# Reading a nanobody interface with a PilZ domain protein

The starting design is a 123-residue nanobody that rests its three binding loops (CDRs) and some framework against the strands of a PilZ domain-containing protein from Bacillaceae.

Target: MYYKRNESYRFVFHQPVAGKLTRSETYSKVTTDVEVLDVSNQGAKLFCPNTVNLKKHTNIFLSFRLNTALFQAAGVIVWIKKYPRSCELGVHLNTDEEYKESMTRELKQIAKKATKNK

Starting nanobody: QVQLQESGGGLVQAGDSLRLSCAASGRIDSKSVLGWFRQAPGKEREFVAASGNYTNYADSVKGRFTISRNNAKNTVYLQMNSLKPEDTAVYYCVAFVPDDGSSSRFGGLDVYWGQGTQVTVSS

Predicted starting complex, target first:
Amino acid sequence: MYYKRNESYRFVFHQPVAGKLTRSETYSKVTTDVEVLDVSNQGAKLFCPNTVNLKKHTNIFLSFRLNTALFQAAGVIVWIKKYPRSCELGVHLNTDEEYKESMTRELKQIAKKATKNK
Amino acid sequence: QVQLQESGGGLVQAGDSLRLSCAASGRIDSKSVLGWFRQAPGKEREFVAASGNYTNYADSVKGRFTISRNNAKNTVYLQMNSLKPEDTAVYYCVAFVPDDGSSSRFGGLDVYWGQGTQVTVSS
């Protein structure tokens, strides 16, 4: 199911989170560095700082870390916004309840730290 | 810091089964992701299966391949049933591991690859 317009529960990071994107179809590299800009229970927005030949509907594997917890999911690219030397990607991720529970727990910790500046 | 050693590859007939193993050692634990990618001659390396908080499979192997894991041994297995000539490839073990252990909440991860094991399926 695609929720791109209805992803109101996205968490936007103050600092991008380093991640690894592995593609089923690549012409130059198996795994590439990405920045995770935001996440939801079944999706993410990514920044690719290098020129990469990526296509909508490409199957991917995303890995990243929040605090000390490692997250990983297979998924698919649902949109691409291309720039001269970079791109942004929207991905849909195949996640289970343990992923969602762990994600919620880690994001709450990150959010609490972000609000302590009051 | 992490070493991966694959085993179990070989030459088989279409329809046969094989079981691959990958023993991981070094800075790795049960929270790391272990998995398999493969690369056929003249093709790009592609995802096959991974075991971490969840199990993921490429569509091309669902129902035929099963990934399993022995966390006490840091070993991941790939049971490959109903093999086809299209499954012929070098199979690489992969590990995704939190970098540096002491990283902040925005720290990254490291990726380690094995040297690969050849699987050849003749028709």
């Amino acid at each position: 199911m695609y929720y791109k317009r209805n992803e109101s529960y996205r968490f936007v990071f103050h600092q991008p989170v380093a991640g690894k994107l592995t593609r089923s179809e690549t012409y130059s590299k198996v795994t590439t560095d990405v920045e995770v800009l935001d996440v939801s229970n079944q999706g993410a927005k990514l920044f690719c700082p290098n020129t990469v030949n990526l296509k909508k509907h490409t199957n991917i594997f995303l890995s990243f870390r929040l605090n000390t917890a490692l997250f990983q999911a297979a998924g698919v690219i649902v949109w691409i916004k291309k720039y001269p030397r970079s791109c942004e990607l929207g991905v849909h991720l195949n996640t289970d309840e343990e992923y969602k529970e762990s994600m919620t727990r880690e994001l709450k910790q990150i959010a609490k730290k972000a609000t302590k500046n009051k | 810091q992490v070493q991966l050693q694959e085993s179990g590859g070989g030459l088989v007939q279409a329809g046969d089964s094989l079981r691959l193993s990958c023993a991981a050692s070094g800075r790795i634990d049960s929270k790391s992701v272990l998995g398999w990618f493969r690369q056929a001659p003249g093709k790009e390396r592609e995802f096959v299966a991974a075991s971490g908080n969840y199990t993921n499979y490429a569509d091309s192997v669902k129902g035929r391949f099963t990934i399993s894991r022995n966390n006490a041994k840091n070993t991941v297995y790939l049971q490959m049933n109903s093999l086809k000539p299209e499954d012929t490839a070098v199979y690489y073990c992969v590990a995704f591991v939190p970098d540096d252990g002491s990283s902040s909440r925005f720290g990254g991860l490291d990726v380690y690859w094995g040297q690969g094991t050849q699987v050849t399926v003749s028709s």

Numbering runs sequentially along each chain, without an antibody scheme. Binder Phe47 and Phe96 share target Phe61, CDR2 meets target Leu70 and Gln72, and CDR3 reaches target Lys20 and Arg65. All structures and binding effects here are computed predictions, not measurements.

## 1. Y54L, L109I

Binder Tyr54 (CDR2) hydrogen-bonds to target Gln72 and packs against it and Tyr99. Binder Leu109 (CDR3) touches target Lys20, Ser63 and Phe64. What happens when both change?

Prediction: The variant scores far below the start, with no reliable placement. Neither swap can be singled out here.

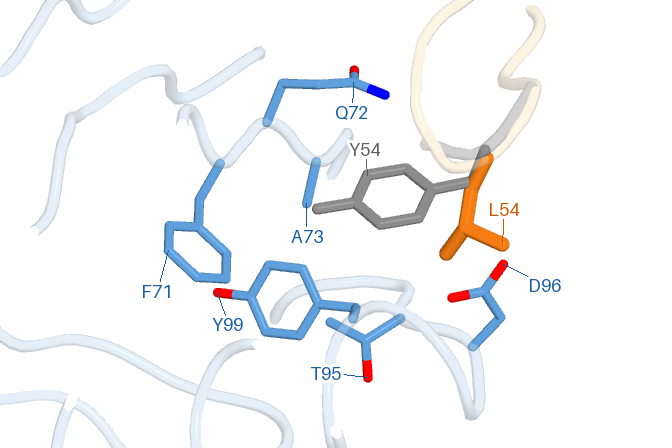
Y54L near target Gln72 and Tyr99, overlaid on the earlier pose, with the old side chain gray, the new orange and target residues blue. The close-ups each come from a single predicted structure, whose polar contacts are dashed; the description keeps to bonds found in a majority of the models.

## 2. Y54L, F96P, L109N

Binder Phe96 (CDR3) lies against target Phe61 and Ser63. How does proline there fare alongside swaps at 54 and 109?

Prediction: Binding is expected to weaken greatly, and the pose is uncertain. Losing two aromatic rings may cost packing.

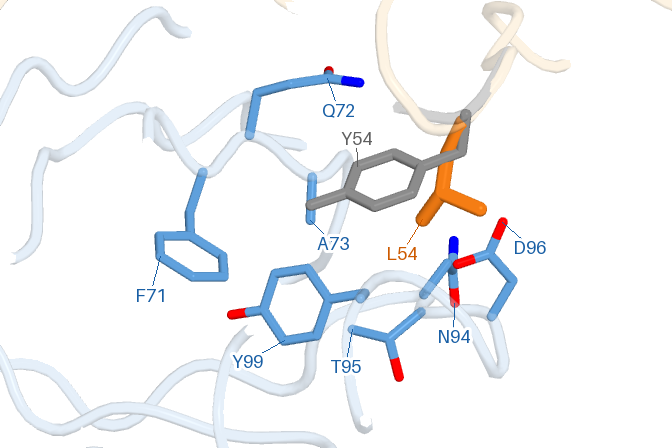
Y54L overlaid on the earlier pose, near target Gln72 and Tyr99.

## 3. Y54L

What does leucine alone do in place of binder Tyr54, the partner of target Gln72?

Prediction: It scores far below the start, without a dependable pose. This swap suffices for the loss, perhaps because leucine offers neither a flat ring nor a hydrogen-bonding side chain.

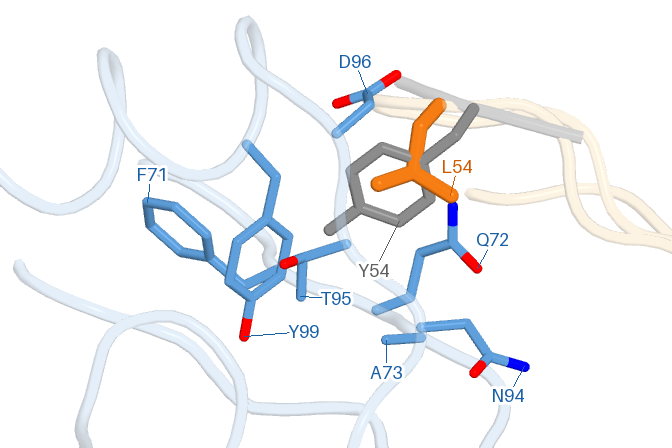
Y54L beside target Gln72, Asp96 and Tyr99.

## 4. Y54N, L109E

What if the binder's contacts with target Gln72 and Phe64 fall to asparagine and glutamate, respectively?

Prediction: The pair is expected to hurt badly, leaving no settled pose. Polarity alone may not suffice at 54, though the new charge at 109 could be responsible.

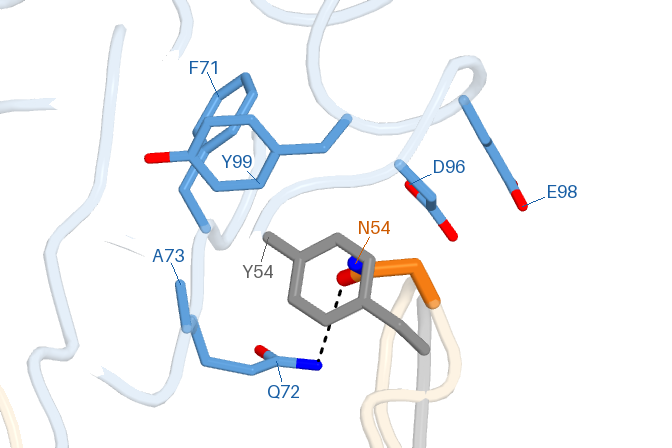
Y54N beside target Gln72, Glu98 and Tyr99.

## 5. Y54W, G107A

Binder Gly107 (CDR3) only grazes target Ala18 and Arg65. What follows from adding a methyl there and enlarging the ring beside target Gln72?

Prediction: The complex is predicted to be strongly destabilized, its arrangement unclear. Tryptophan may be too bulky, or the loop may need glycine's flexibility.

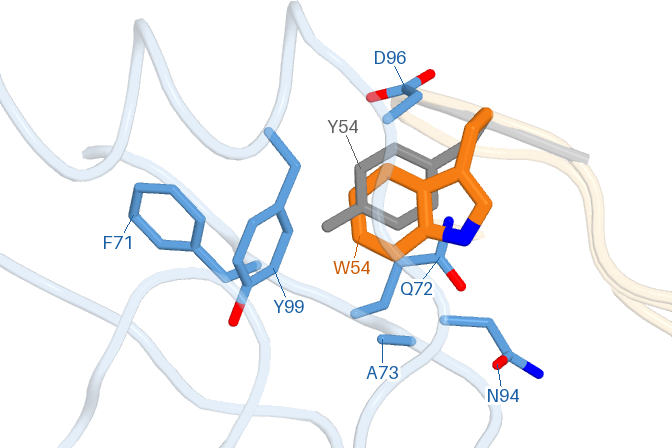
Y54W overlaid on the earlier pose, near target Gln72 and Tyr99.

## 6. N53G, R105S, F106W

Binder Asn53 (CDR2) hydrogen-bonds to target Leu70's backbone. In CDR3, Arg105 has no regular partner and Phe106 touches target Val17. How do three swaps here fare?

Prediction: They score far below the start, with no trustworthy pose. Removing Asn53's hydrogen bond is one possible cause.

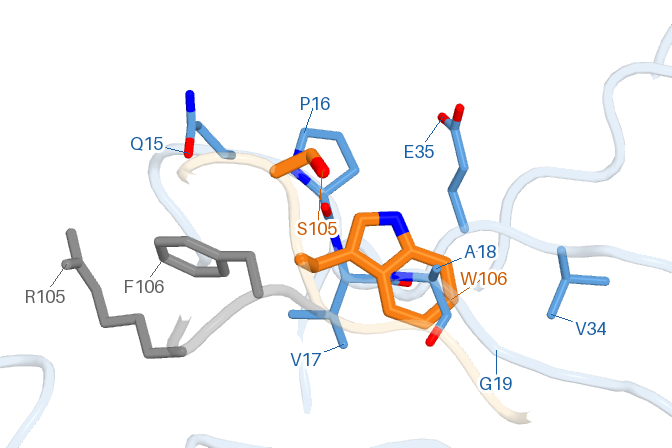
F106W and R105S overlaid on the earlier pose, near target Val17 and Glu35.

## 7. G107W, L109S

Binder Gly107 brushes target Ala18, while Leu109 packs against target Lys20 and Phe64. What if the first grows and the second shrinks?

Prediction: Binding is predicted to weaken sharply, and no clear pose emerges. Crowding or lost hydrophobic packing could explain it.

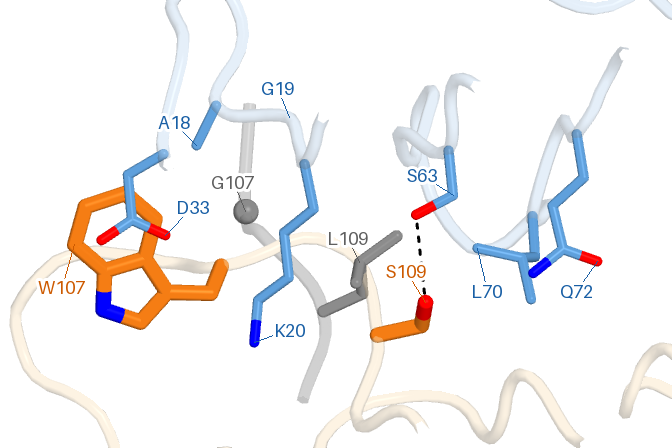
L109S and G107W near target Ala18, Lys20 and Ser63.

## 8. V97A, G108L, L109T

In CDR3, Val97 skims target Leu70, Gly108's backbone hydrogen-bonds to target Arg65, and Leu109 meets target Phe64. What does changing all three do?

Prediction: This scores far below the start and cannot be placed reliably. Replacing glycine might distort the loop.

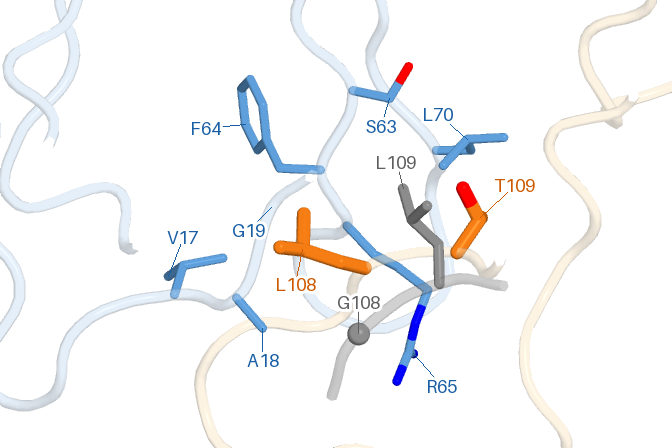
L109T and G108L overlaid on the earlier pose, near target Phe64 and Arg65.

## 9. Y54H, D59E, L109I

Binder Tyr54 meets target Gln72, Leu109 meets target Lys20, and Asp59 (CDR2) has no steady partner. How does this combination fare?

Prediction: It scores above the start and becomes the working design. His54 keeps the hydrogen bonds to target Gln72 and adds contact with Glu98. Ile109 gains a backbone hydrogen bond to target Lys20 and touches Leu70, while binder Glu59 stays unengaged.

Binder Asn56 also bonds to target Asn94's backbone, and binder Asp100 forms a salt bridge with target Arg65. A compact polar ring may suit position 54, but credit belongs to the trio.

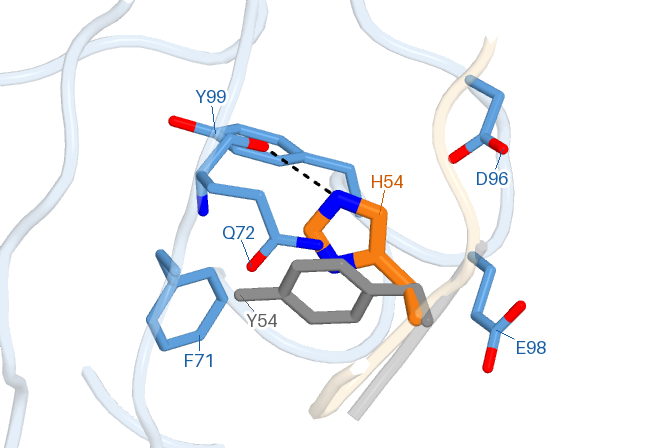
Y54H near target Gln72 and Glu98, with the old binder overlaid on the new pose.

## 10. K31R

Binder Lys31 (CDR1) lightly contacts target Thr68 and Leu70. What does arginine do there?

Prediction: It is predicted to strengthen binding and joins the working design. Binder Glu44 now touches target Glu25, and Arg31 sits near target Arg65. Like charges usually repel, so these contacts leave the gain unexplained.

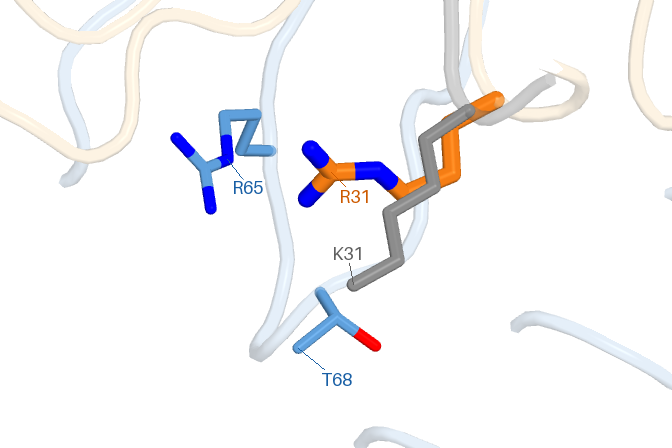
K31R near target Arg65 and Thr68.

## 11. G101R, R105W

In CDR3, Gly101 has no lasting contact, while Arg105 now forms a salt bridge with target Glu35. What if both change?

Prediction: The pair is expected to stabilize the complex and is carried forward. Neither new residue holds a steady contact, but binder Asp99 gains a backbone hydrogen bond to target Arg65. The benefit may come through loop shape.

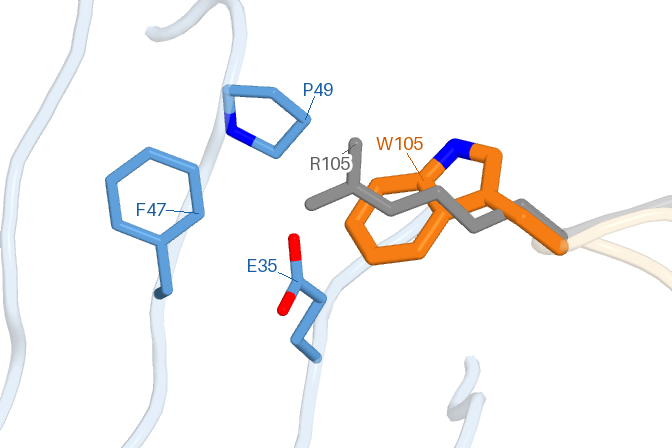
R105W near target Glu35, Phe47 and Pro49.

## 12. F106M, G107N, I109V

Binder Phe106 now lacks a steady partner, Gly107 grazes target Ala18, and Ile109 touches target Lys20, Phe64 and Leu70. How do these swaps compare?

Prediction: They score far below the working design. Val109 keeps those partners, Met106 reaches target Gln15 through Val17, and Asn107 meets target Arg65. The added contacts do not explain the drop.

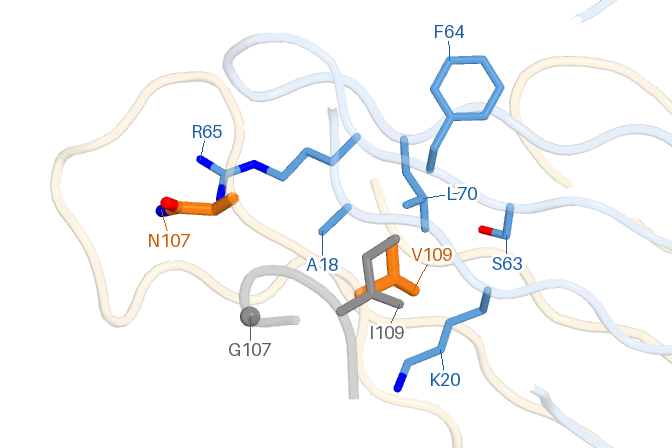
I109V and G107N near target Lys20, Phe64 and Arg65.

## 13. V33A, D99P, F106G

Binder Val33 (CDR1) packs against target Leu70 and Gln72, Asp99's backbone bonds to target Arg65, and Phe106 is unengaged. What do these replacements bring?

Prediction: They are expected to hurt considerably. Ala33 scarcely reaches its partners, Gly106 has none, and Pro99, lacking a backbone NH, merely touches target Arg65. Binder His54 also loses a hydrogen bond to target Gln72. Despite new contacts elsewhere, these losses may dominate.

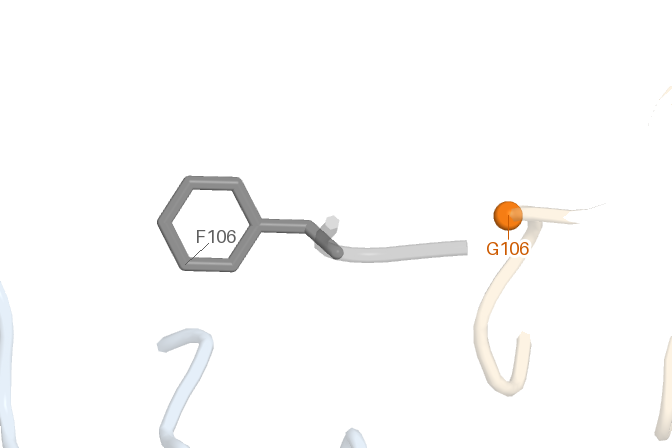
F106G, with the old binder overlaid on the new pose and no target residue close enough to draw.

## 14. G52Q, H54L, F96Y

Binder Gly52 (CDR2) brushes target Gln72, His54 bonds to it, and Phe96 rests on target Phe61. How does the interface respond?

Prediction: The variant scores far below the working design and binds in a different modelled pose. Gln52 and Leu54 move toward target Asn59, while Tyr96 bonds to target Ser24's backbone. Losing the Gln72 anchor may drive the shift.

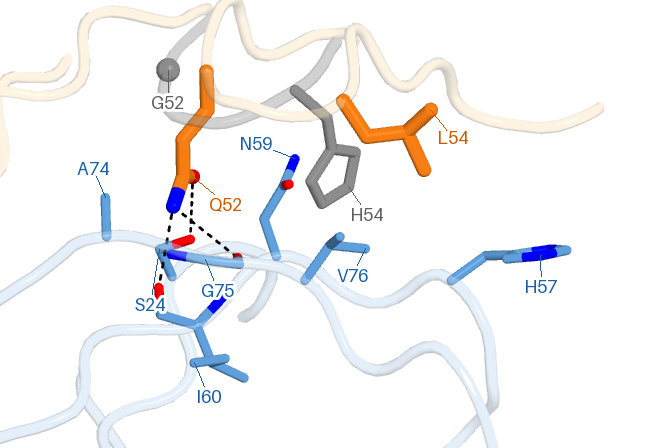
H54L and G52Q near target Asn59 and Val76, with the old binder overlaid on the new pose.

## 15. N56L

Binder Asn56 (CDR2) touches target Ala73 and hydrogen-bonds to Asn94's backbone. What does similarly sized leucine do?

Prediction: It is predicted to weaken binding greatly. Leu56 touches target Gln72 instead, and binder Asp99 loses its bond to target Arg65. The missing side-chain amide probably matters.

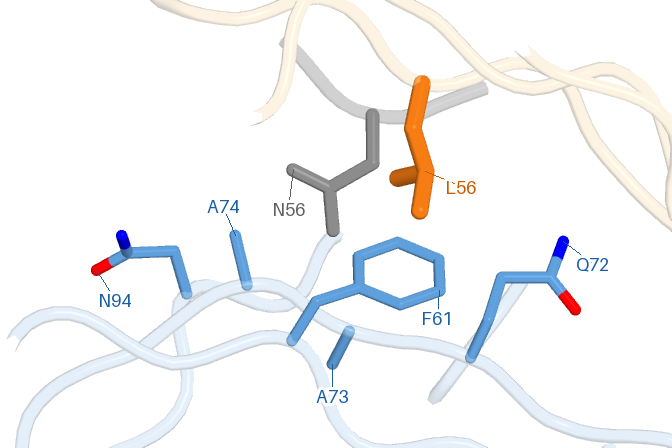
N56L near target Gln72, Ala73 and Asn94.

## 16. F106Y, I109V, V111E

In CDR3, Phe106 is unengaged, Ile109 touches target Lys20, Phe64 and Leu70, and Val111 rests against target Lys20. What do these swaps yield?

Prediction: They score far below the working design. Tyr106 finds a patch around target Phe13, and Glu111 bonds to target Thr31 rather than pairing with Lys20. Val109 loses target Leu70, and binder Asp99's bond to target Arg65 disappears, possibly outweighing the additions.

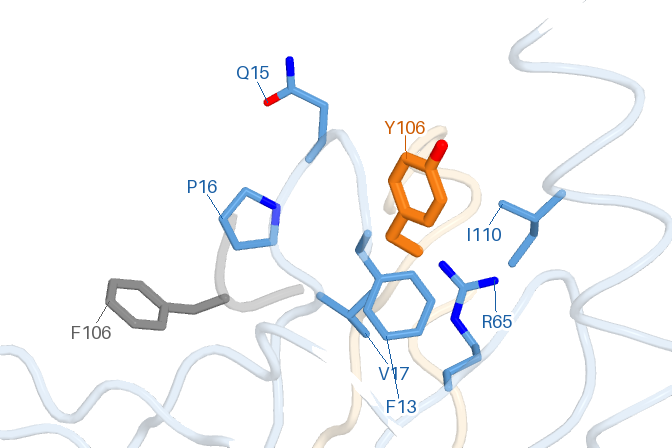
F106Y near target Phe13 and Val17, with the old binder overlaid on the new pose.

## What this target wants

The best design comes from trial 11 and carries K31R, Y54H, D59E, G101R, R105W and L109I. It scores far above the start, with a moderately confident predicted interface.

Final nanobody: QVQLQESGGGLVQAGDSLRLSCAASGRIDSRSVLGWFRQAPGKEREFVAASGNHTNYAESVKGRFTISRNNAKNTVYLQMNSLKPEDTAVYYCVAFVPDDRSSSWFGGIDVYWGQGTQVTVSS

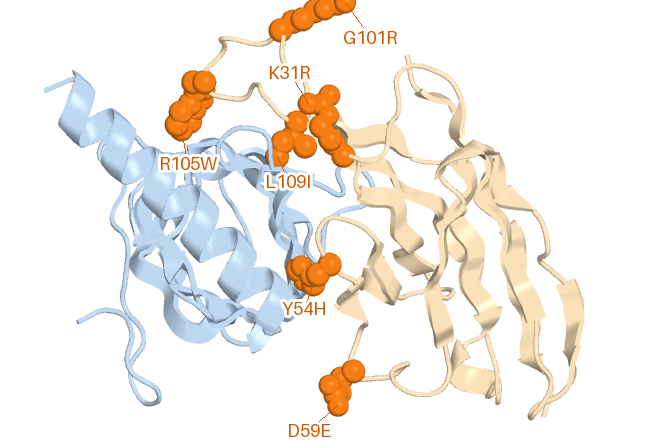
The final complex, with the target pale blue, the binder pale orange and side chains differing from the start as orange spheres.

The predictions favor a compact, hydrogen-bonding ring at binder position 54 facing target Gln72, and asparagine at 56 reaching target Asn94's backbone. They also favor Arg31, for unclear reasons.

The best model covers target Phe61 with binder Phe37, Phe47 and Phe96. Hydrophobic Val33, Ile109 and Val111 pack along the target's Leu70, Phe64 and Lys20, while binder Asp99's backbone and Asp100's charge hold target Arg65. These residues' separate contributions remain untested.

The clearest swaps to avoid are leucine at 54 or 56. Shrinking residue 109 or replacing Gly107 or Gly108 also looks unfavorable, though only in combinations, and extra contacts at 106 do not rescue the variants that make them.